Researcher: The target is a GNAT superfamily N-acetyltransferase from Breznakia, and the binder is a 67-residue minibinder. GNAT enzymes transfer an acetyl group from acetyl-CoA to an acceptor. The two starting sequences are these.
Target: MHQSQPNVCIYPATSNHKKRLQDICKSWTDKLEAEGSNFNETYIADSLKHKYLPPIKDASKEHHYFMVIEIDKQIVGFFDMYLGYPSHNVAWIGMFLMDQAYQKKSYGTLAMQYIERFVKEKGYCTMQLGVYHTNVKGLSFWIHTGFNHIQKFVHDKETQRNILVLEKQIL
Starting binder: PPPDDEFGSSGWYRDISERKEKKMRKLVEKLDRDILPVLEKAENDEEEILIYVKKFFKEVKKVLKEN

Backbone model:
Amino acid sequence: MHQSQPNVCIYPATSNHKKRLQDICKSWTDKLEAEGSNFNETYIADSLKHKYLPPIKDASKEHHYFMVIEIDKQIVGFFDMYLGYPSHNVAWIGMFLMDQAYQKKSYGTLAMQYIERFVKEKGYCTMQLGVYHTNVKGLSFWIHTGFNHIQKFVHDKETQRNILVLEKQIL
Amino acid sequence: PPPDDEFGSSGWYRDISERKEKKMRKLVEKLDRDILPVLEKAENDEEEILIYVKKFFKEVKKVLKEN
């Protein structure tokens, strides 16, 4: 099939996507084991309102993106991103989640190629994210997609959560 | 929990073998044991913790490259 290429689109989420994105969140059945918490009941609704801004003085909703990932006309995932955190030249991925029902080895990797193009078009060449060291499936994915430099380690004694901040340079 | 604590988290599923997953979980357990004494000090030594974390990350990469 010389013409069979997946059609990938990323675009802003709207209230019309709420139910589907909530179902995608529910598909992550072992999140508690991996990260030590479940999704907040209002997570999708709050994200649609751009309520989750980074802890910086001049955080702005204009730099926050809550995006649908669509492959071959199917909504298969979503991500959120803040442009300019933790520093002006960094694009931060706050969440990236693919529906477990649409698992193929390359779908997440393919989606990341489009996300990186979006980031580069916005003028950013550095991406960062946090991944719980206990989220072994997530850690595997991020290393596979080129997030192979540790920027820092964050331990919260109150919650006993350990986060690796990983970095990738995009060319 | 603080309102902005979600900025330390990302979720993904990648299909890895049960063998590799088990090995990675053992590495997680080792890292937790190795850093516990450092974390229990009155003043954390971030550079000492980072040494253990870098070793952990190197071992994870080795596991992921296995056939």
Where on the target does the binder sit?

Modeller: It covers a groove with a nonpolar floor and a partly polar rim. The target supplies strand residues W92 to M98, the turn H133 to N135, the helix V136 to I143, and the strand H149 to H155, with L164 and L166 alongside. The binder has three parts: an N-terminal loop reaching W92, F96 and the acidic E35, then helix 1 running past H133 and V136, then helix 2 lying over I143, I150 and F153. No affinity has been measured for any of these designs; the structures and the rankings alike are computed predictions.

Researcher: Begin in the loop, with S to L at position 9. The binder's S9 hydrogen-bonds to the target's E35. What does a greasy side chain do there?

Modeller: This variant ranks worse in silico, so the starting design stays the baseline. L9 packs against the target's Y132 and I163, and its backbone pairs with that of G94. Nearby, W12 gains a backbone hydrogen bond with G138, and D15 settles against K104. New contacts evidently don't guarantee a better prediction. A plausible reason is bulk: leucine is much larger than serine in a closely packed loop.

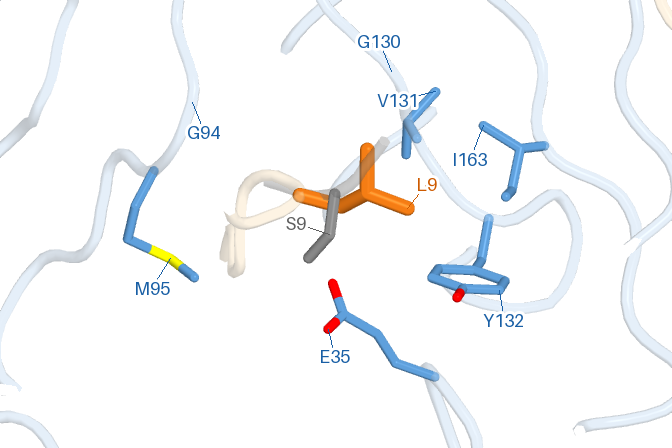
S to L at position 9, with the old side chain in gray, the new one in orange and target residues including E35, G94, Y132 and I163 in blue. Only one of the repeated predictions is pictured each time, with dashes for its possible hydrogen bonds; some don't hold up in repeat predictions, and the text doesn't count them.

Researcher: Now helix 2. F57 lies against the target's I143, N148, I150 and L166. What happens with F to N at position 57?

Modeller: Predicted binding is far weaker, and the baseline is unchanged. The model no longer places the binder reliably, so there are no new contacts to interpret. The likely reason is that asparagine is small and polar, while the surface it faces is mostly nonpolar and was filled by an aromatic ring.

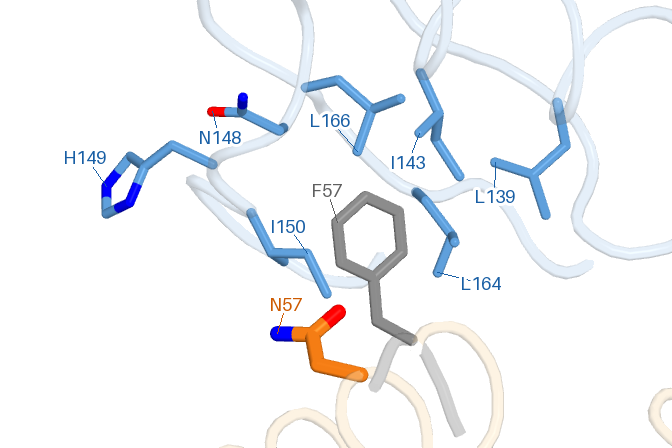
F to N at position 57, the variant laid onto the earlier design's pose, near the target's I143, N148, I150 and L166.

Researcher: The next variant has two replacements: Y to D at position 13 and D to Q at position 32. Y13, in the loop, rests on the target's Q103 and K137. D32, in helix 1, hydrogen-bonds to H133.

Modeller: Together they are predicted to be strongly deleterious, and the baseline holds. Again the predicted pose can't be trusted. One swap removes an aromatic ring and the other removes a negative charge beside a histidine; either loss could matter, but this pair can't say which does.

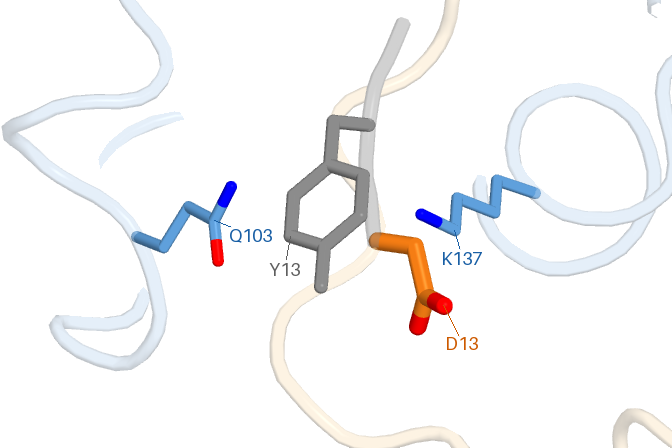
Y to D at position 13, with the target's Q103 and K137.

Researcher: What about charge along helix 1? M to R at position 24 replaces a side chain that packs on V136 and L139. L to E at position 39 replaces one that packs on H155, while its backbone hydrogen-bonds to K157.

Modeller: The variant underperforms in silico by a wide margin, so neither replacement is kept. No dependable placement comes out of the model. Putting charged groups where nonpolar ones met the target is the probable problem, though the shares of the two positions remain unknown.

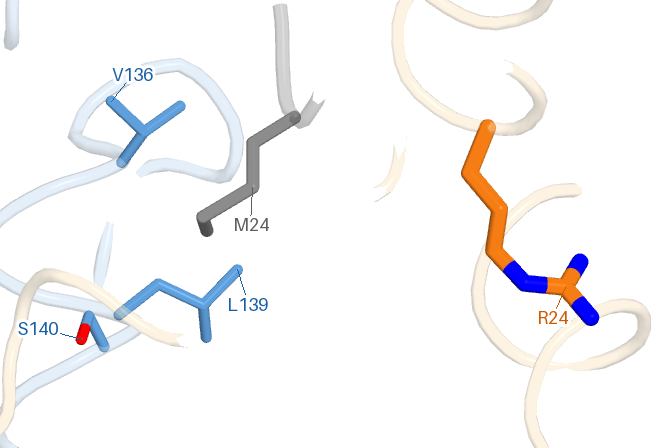
M to R at position 24, the variant laid onto the earlier design's pose, near the target's V136, L139 and S140.

Researcher: Back to the loop, with G to S at position 11 and R to A at position 14. G11 only grazes the target, near W28, F96 and N135. R14 does more: it hydrogen-bonds to S140 and packs on S140, F141 and H144.

Modeller: Computed binding goes down sharply, and the baseline remains as it was. The pose is too uncertain to read. Alanine can't supply arginine's long, hydrogen-bonding side chain, which may explain much of the drop, but the serine at 11 is not cleared by this test.

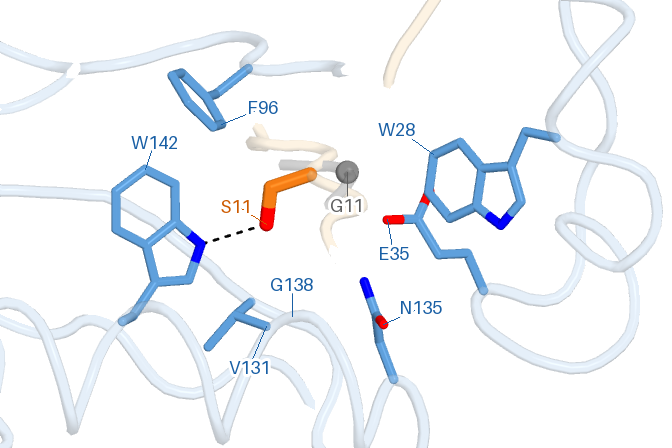
G to S at position 11, with target residues including W28, F96, N135 and W142.

Researcher: Consider trimming two aromatics: F to A at position 7 and Y to G at position 13. F7 packs on the target's Y52, L53, P54 and W92, and its backbone hydrogen-bonds to W92. Y13 is the residue resting on Q103 and K137.

Modeller: This one ranks worse in the predictions, and the baseline stands. A7 has only faint contact with G94 and G130, G13 only faint contact with residues such as Y107 and F141, and R14 no longer packs on F141. Losing two aromatic rings is the likely cost, with the blame shared between them.

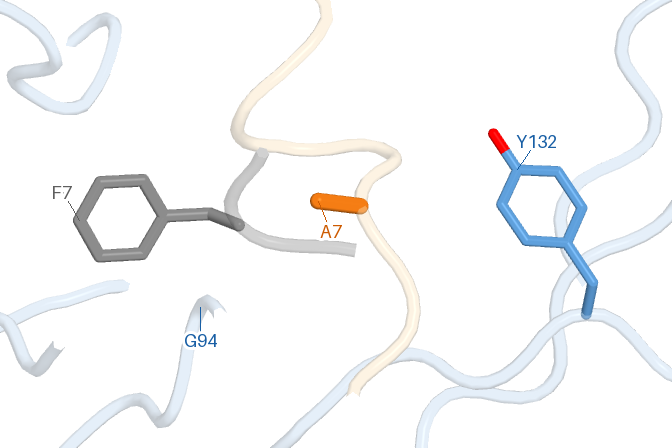
F to A at position 7, the old binder laid onto the new pose, near the target's G94 and Y132.

Researcher: Next, M to I at position 24, where methionine meets V136 and L139, joined by V to Q at position 53, where valine sits on I150 and F153.

Modeller: Predicted binding is much weaker, so both original residues stay. The model offers no reliable interface for the variant. The glutamine looks the more suspicious, since it sets a polar group against nonpolar I150 and F153, but the isoleucine travels with it and can't be ruled out.

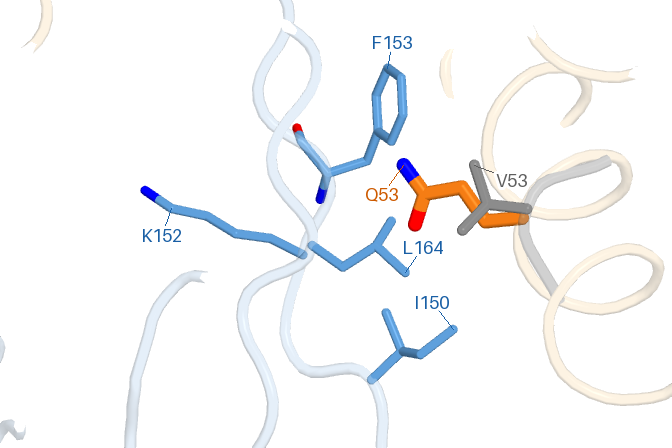
V to Q at position 53, the variant laid onto the earlier design's pose, near the target's I150, K152, F153 and L164.

Researcher: Would acids fare differently? E to D at position 21 shortens a side chain that packs on V136, and F to D at position 57 returns to the spot over I143, N148, I150 and L166.

Modeller: The variant is predicted to be severely deleterious, and the baseline carries on. Its placement is not credible enough to describe. A charge in F57's nonpolar surroundings is the likely cause: asparagine at 57 is already enough, alone, to produce a large loss. The E21 replacement isn't tested separately.

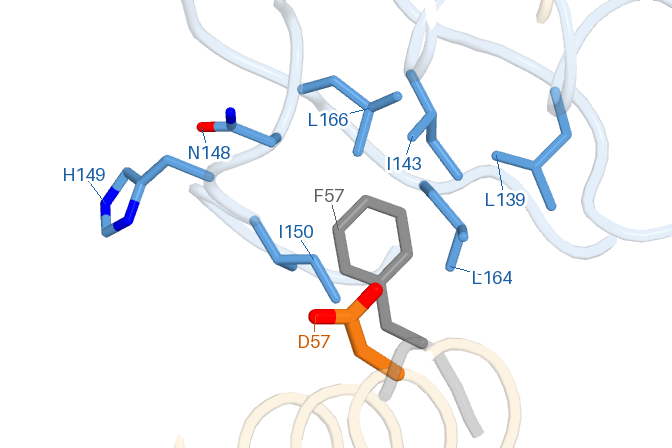
F to D at position 57, the variant laid onto the earlier design's pose, near the target's I143, N148, I150 and L166.

Researcher: Then W to A at position 12, alone. W12 is a big loop residue packing on the target's F96, M98, G108 and F141.

Modeller: Here computed binding goes up, and W12A becomes the new baseline. A12 still packs on F96 and F141, adds W142, and forms a backbone-to-backbone hydrogen bond with F96. Perhaps the smaller side chain lets the loop settle closer to that strand, at the price of the contacts with M98 and G108.

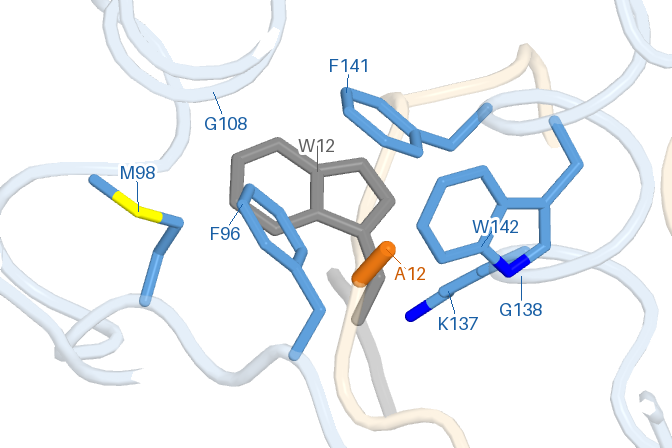
W to A at position 12, with target residues including F96, M98, F141 and W142.

Researcher: On that new baseline, R to F at position 14 comes with F to Q at position 57. R14 now packs on S140, F141 and H144, hydrogen-bonds to H144, and pairs its backbone with K137. F57 still covers I143, N148, I150 and L166.

Modeller: The pair underperforms by a large margin in silico, so the baseline keeps both residues. F14 holds on to F141 and H144 but loses the hydrogen bonds. Q57 reaches the backbone of N148 and still touches I150, yet no longer covers I143 or L166. A polar side chain replacing an aromatic one at 57 is a likely contributor; how much 14 adds is unclear.

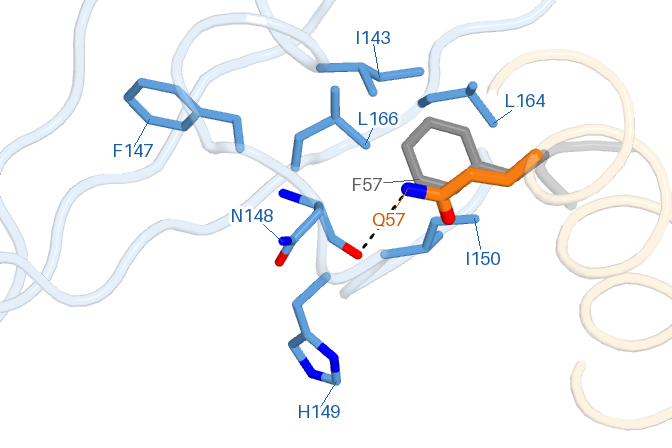
F to Q at position 57, with target residues including I143, N148, I150 and L166.

Researcher: What if two polar loop residues are simplified? E to T at position 6 replaces a side chain that only skims G94. S to A at position 9 replaces one that hydrogen-bonds to E35 and packs on M95.

Modeller: Predicted to be neutral: the variant lands level with the baseline, which is retained. T6 has no lasting contact, and A9 merely skims F96 and W142. The contacts don't explain why losing the link to E35 costs so little. Alanine is at least as small as serine, unlike the leucine tried earlier.

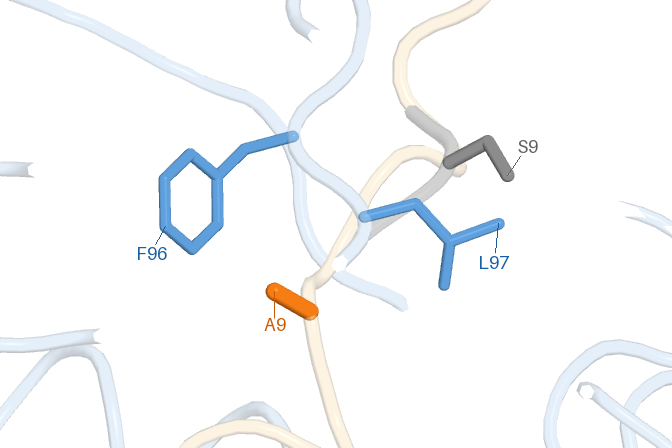
S to A at position 9, the old binder laid onto the new pose, near the target's F96 and L97.

Researcher: Now S to H at position 10, together with M to V at position 24. S10 is busy: its backbone hydrogen-bonds to E35 and N135, and it also hydrogen-bonds to and packs on W142. M24 packs on V136.

Modeller: The variant ranks worse, and the baseline is not replaced. H10 shifts to G94 and M95 without the earlier hydrogen bonds, while V24 keeps V136 and F57 picks up L139. The larger histidine probably doesn't fit where serine does, although the change at 24 may also contribute.

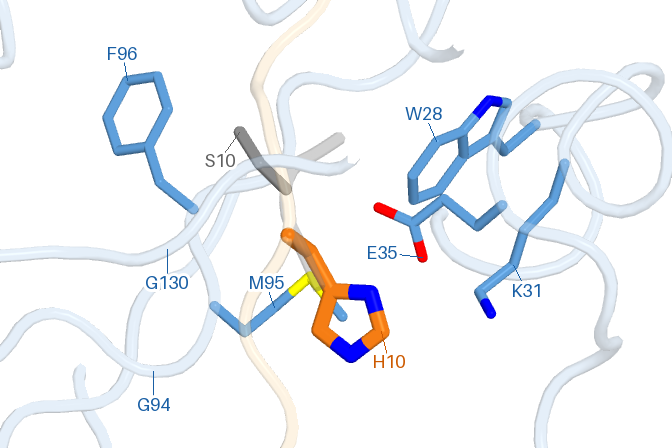
S to H at position 10, with target residues including E35, G94, M95 and F96.

Researcher: Can position 12 go smaller still? A to G at position 12 removes a methyl group that packs on F96, F141 and W142, beside a backbone pairing with F96. L to K at position 64 changes a helix 2 residue that packs on S140 and I143.

Modeller: Predicted binding drops a long way, and A12 and L64 both stay. G12 loses the F96 pairing, its backbone now bonding to Q103, and K64 moves onto H144. F56 also gives up L164. Swapping a nonpolar side chain for a charged one near I143 is a likely fault, but the glycine may be one too.

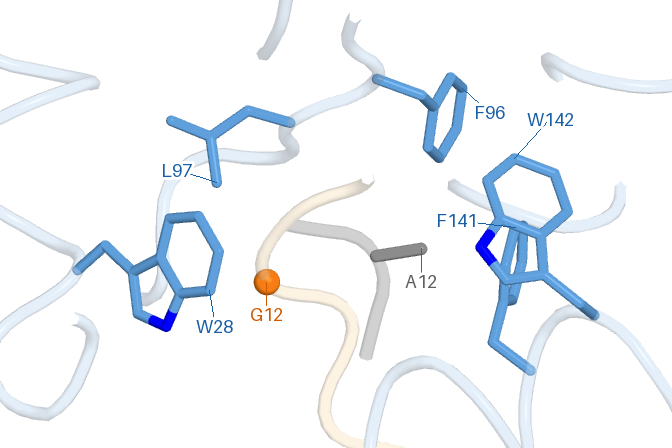
A to G at position 12, with target residues including F96, F141 and W142.

Researcher: G to S at position 11 returns, this time by itself. G11 pairs its backbone with that of F96.

Modeller: It ranks worse, so glycine remains in the baseline. S11 keeps the F96 pairing and adds packing on W28, but the salt bridge between the binder's R25 and the target's E33 disappears. The added side chain may crowd a tight stretch of loop.

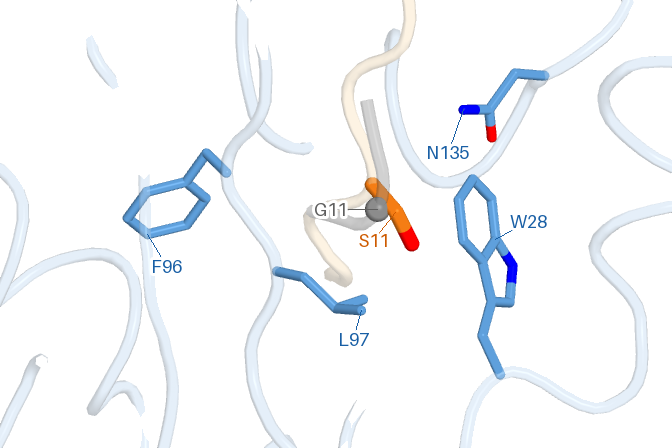
G to S at position 11, with the target's W28, F96, L97 and N135.

Researcher: In helix 1, take V to Y at position 28 and D to L at position 32. V28 packs on H133 and T134, and D32 hydrogen-bonds to H133.

Modeller: Strongly deleterious, according to the predictions, and the baseline persists. The model doesn't commit to a pose. Leucine can't replace aspartate's hydrogen bond to H133, and tyrosine is far bulkier than valine; either could be responsible.

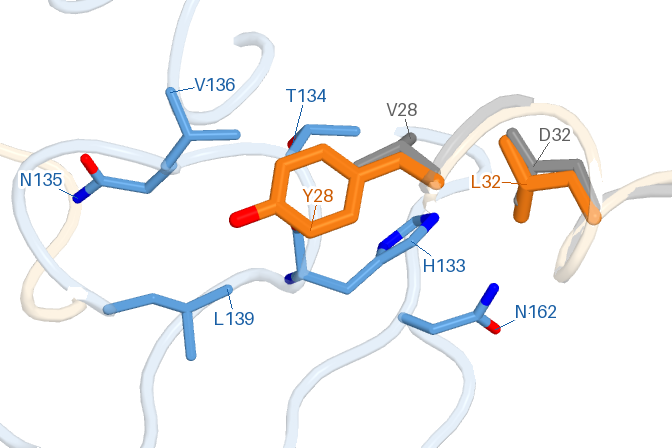
V to Y at position 28 and D to L at position 32, the variant laid onto the earlier design's pose, near target residues including H133, T134 and V136.

Researcher: Is a positive charge all that position 14 needs? R to K keeps the charge. R14 packs on S140, F141 and H144, hydrogen-bonds to H144, and has its backbone paired with K137.

Modeller: Apparently not, since computed binding goes down heavily and R14 stays. K14 has only slight contact with K137. V60 gains L139, but F56 loses L164. Lysine has the charge without arginine's broader, more richly hydrogen-bonding end group, which is probably what counts here.

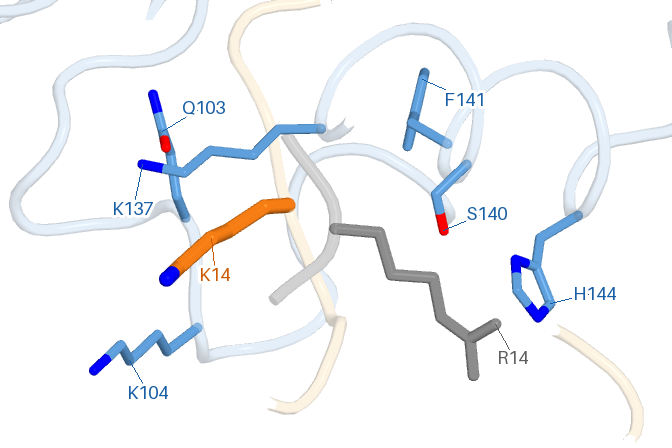
R to K at position 14, with target residues including K137, S140, F141 and H144.

Researcher: Next, D to P at position 4, in a stretch with no lasting target contact, plus L to V at position 64, where leucine packs on S140 and I143.

Modeller: This variant outperforms the baseline in silico, and both replacements are carried forward. P4 still touches nothing steadily. V64 keeps S140 and I143, and L50 now packs on F153. Valine stays nonpolar, which fits the site, but the contacts don't show where the gain arises or which replacement earns it.

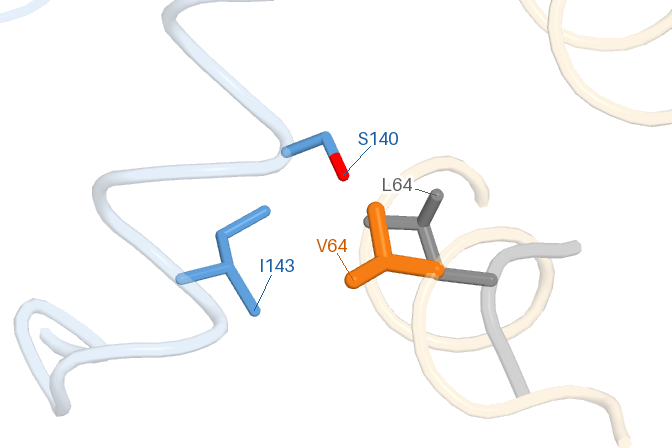
L to V at position 64, with the target's S140 and I143.

Researcher: Would methionines help the loop? E to M at position 6 replaces a side chain now packing on Y43 and Y52. I to M at position 16 replaces one packing on K137.

Modeller: No real change is predicted, so the baseline keeps E6 and I16. M6 moves over to W92, and M16 touches V136 as well as K137, while R14 lets go of S140. Trading one set of modest contacts for another may simply balance out.

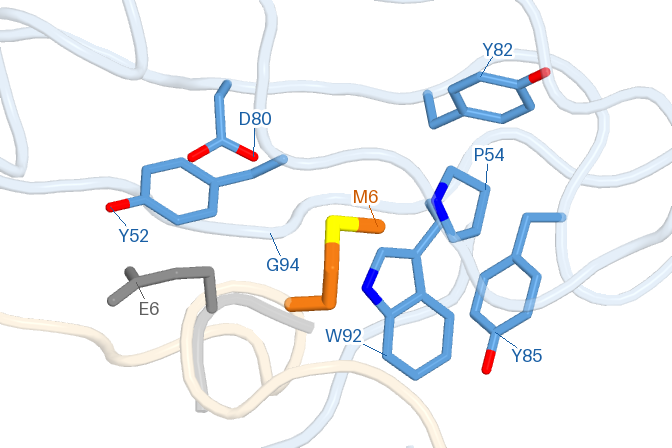
E to M at position 6, with target residues including Y52, P54, Y82 and W92.

Researcher: Finally, two neighbours early in helix 2: I to P at position 49 and L to F at position 50. Both old side chains pack on F153.

Modeller: The pair is predicted to be beneficial and joins the baseline. P49 stays on F153, while F50 spreads over I150, K152 and F153. Elsewhere P3 gains W92 and L39 gains F153, though R14 loses S140. An aromatic ring at 50 suits a partner like F153, but the proline's share can't be separated out.

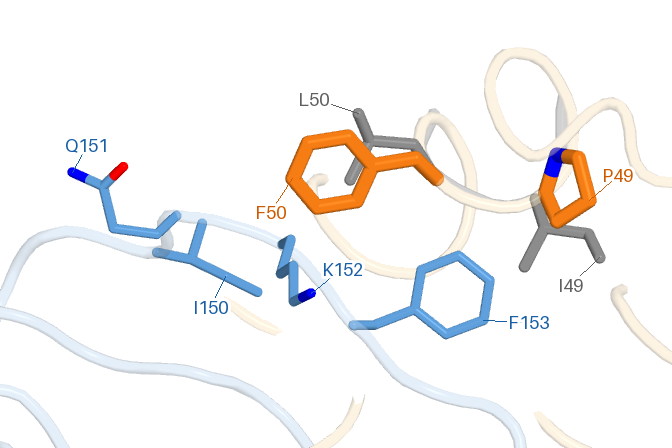
L to F at position 50 and I to P at position 49, with the target's I150, Q151, K152 and F153.

Researcher: So which design is best overall?

Modeller: The last one. It carries W12A, D4P, L64V, I49P and L50F, and it is predicted to bind far more strongly than the starting design.
Final binder: PPPPDEFGSSGAYRDISERKEKKMRKLVEKLDRDILPVLEKAENDEEEPFIYVKKFFKEVKKVVKEN

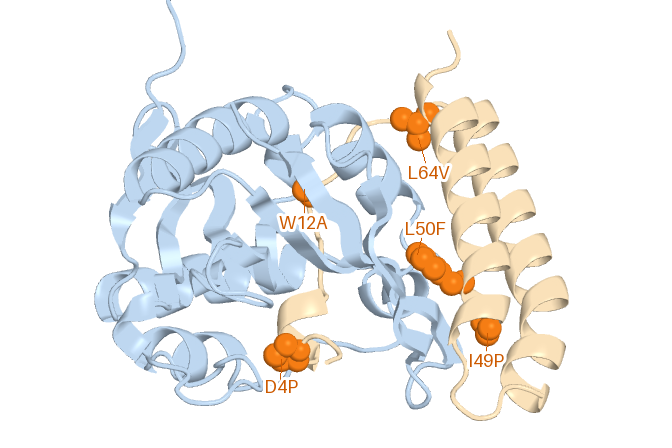
The whole final complex, with the target in pale blue, the binder in pale orange and the side chains that differ from the start as orange spheres.

Researcher: What, then, does this target want from a binder?

Modeller: The predictions favor a nonpolar helix 2 above all. Position 57 needs an aromatic side chain over I143, I150 and L166: asparagine alone brings a large loss, and the variants carrying aspartate or glutamine there also fall far. Position 50 seems to favor phenylalanine against F153, and 64 accepts valine, though each gain comes with a partner replacement. Lysine at 64 and glutamine at 53 appear only in variants that do much worse, so polar or charged groups are best avoided along this face.

The loop asks for precision. Position 14 wants arginine beside F141 and H144, since even lysine is predicted to be far worse. Position 12 favors alanine over tryptophan, and position 11 favors glycine over serine. Position 9 does worse with leucine but seems to tolerate alanine, and histidine at 10 is doubtful. Aromatics at 7 and 13 look worth keeping, though they are never tested singly. Position 6 appears forgiving.

On helix 1, the cautious choice is to keep M24 on V136, V28 on H133 and T134, D32 hydrogen-bonded to H133, and L39 near F153 and H155. Every change there comes in a pair that ranks worse, so the individual needs remain unsettled.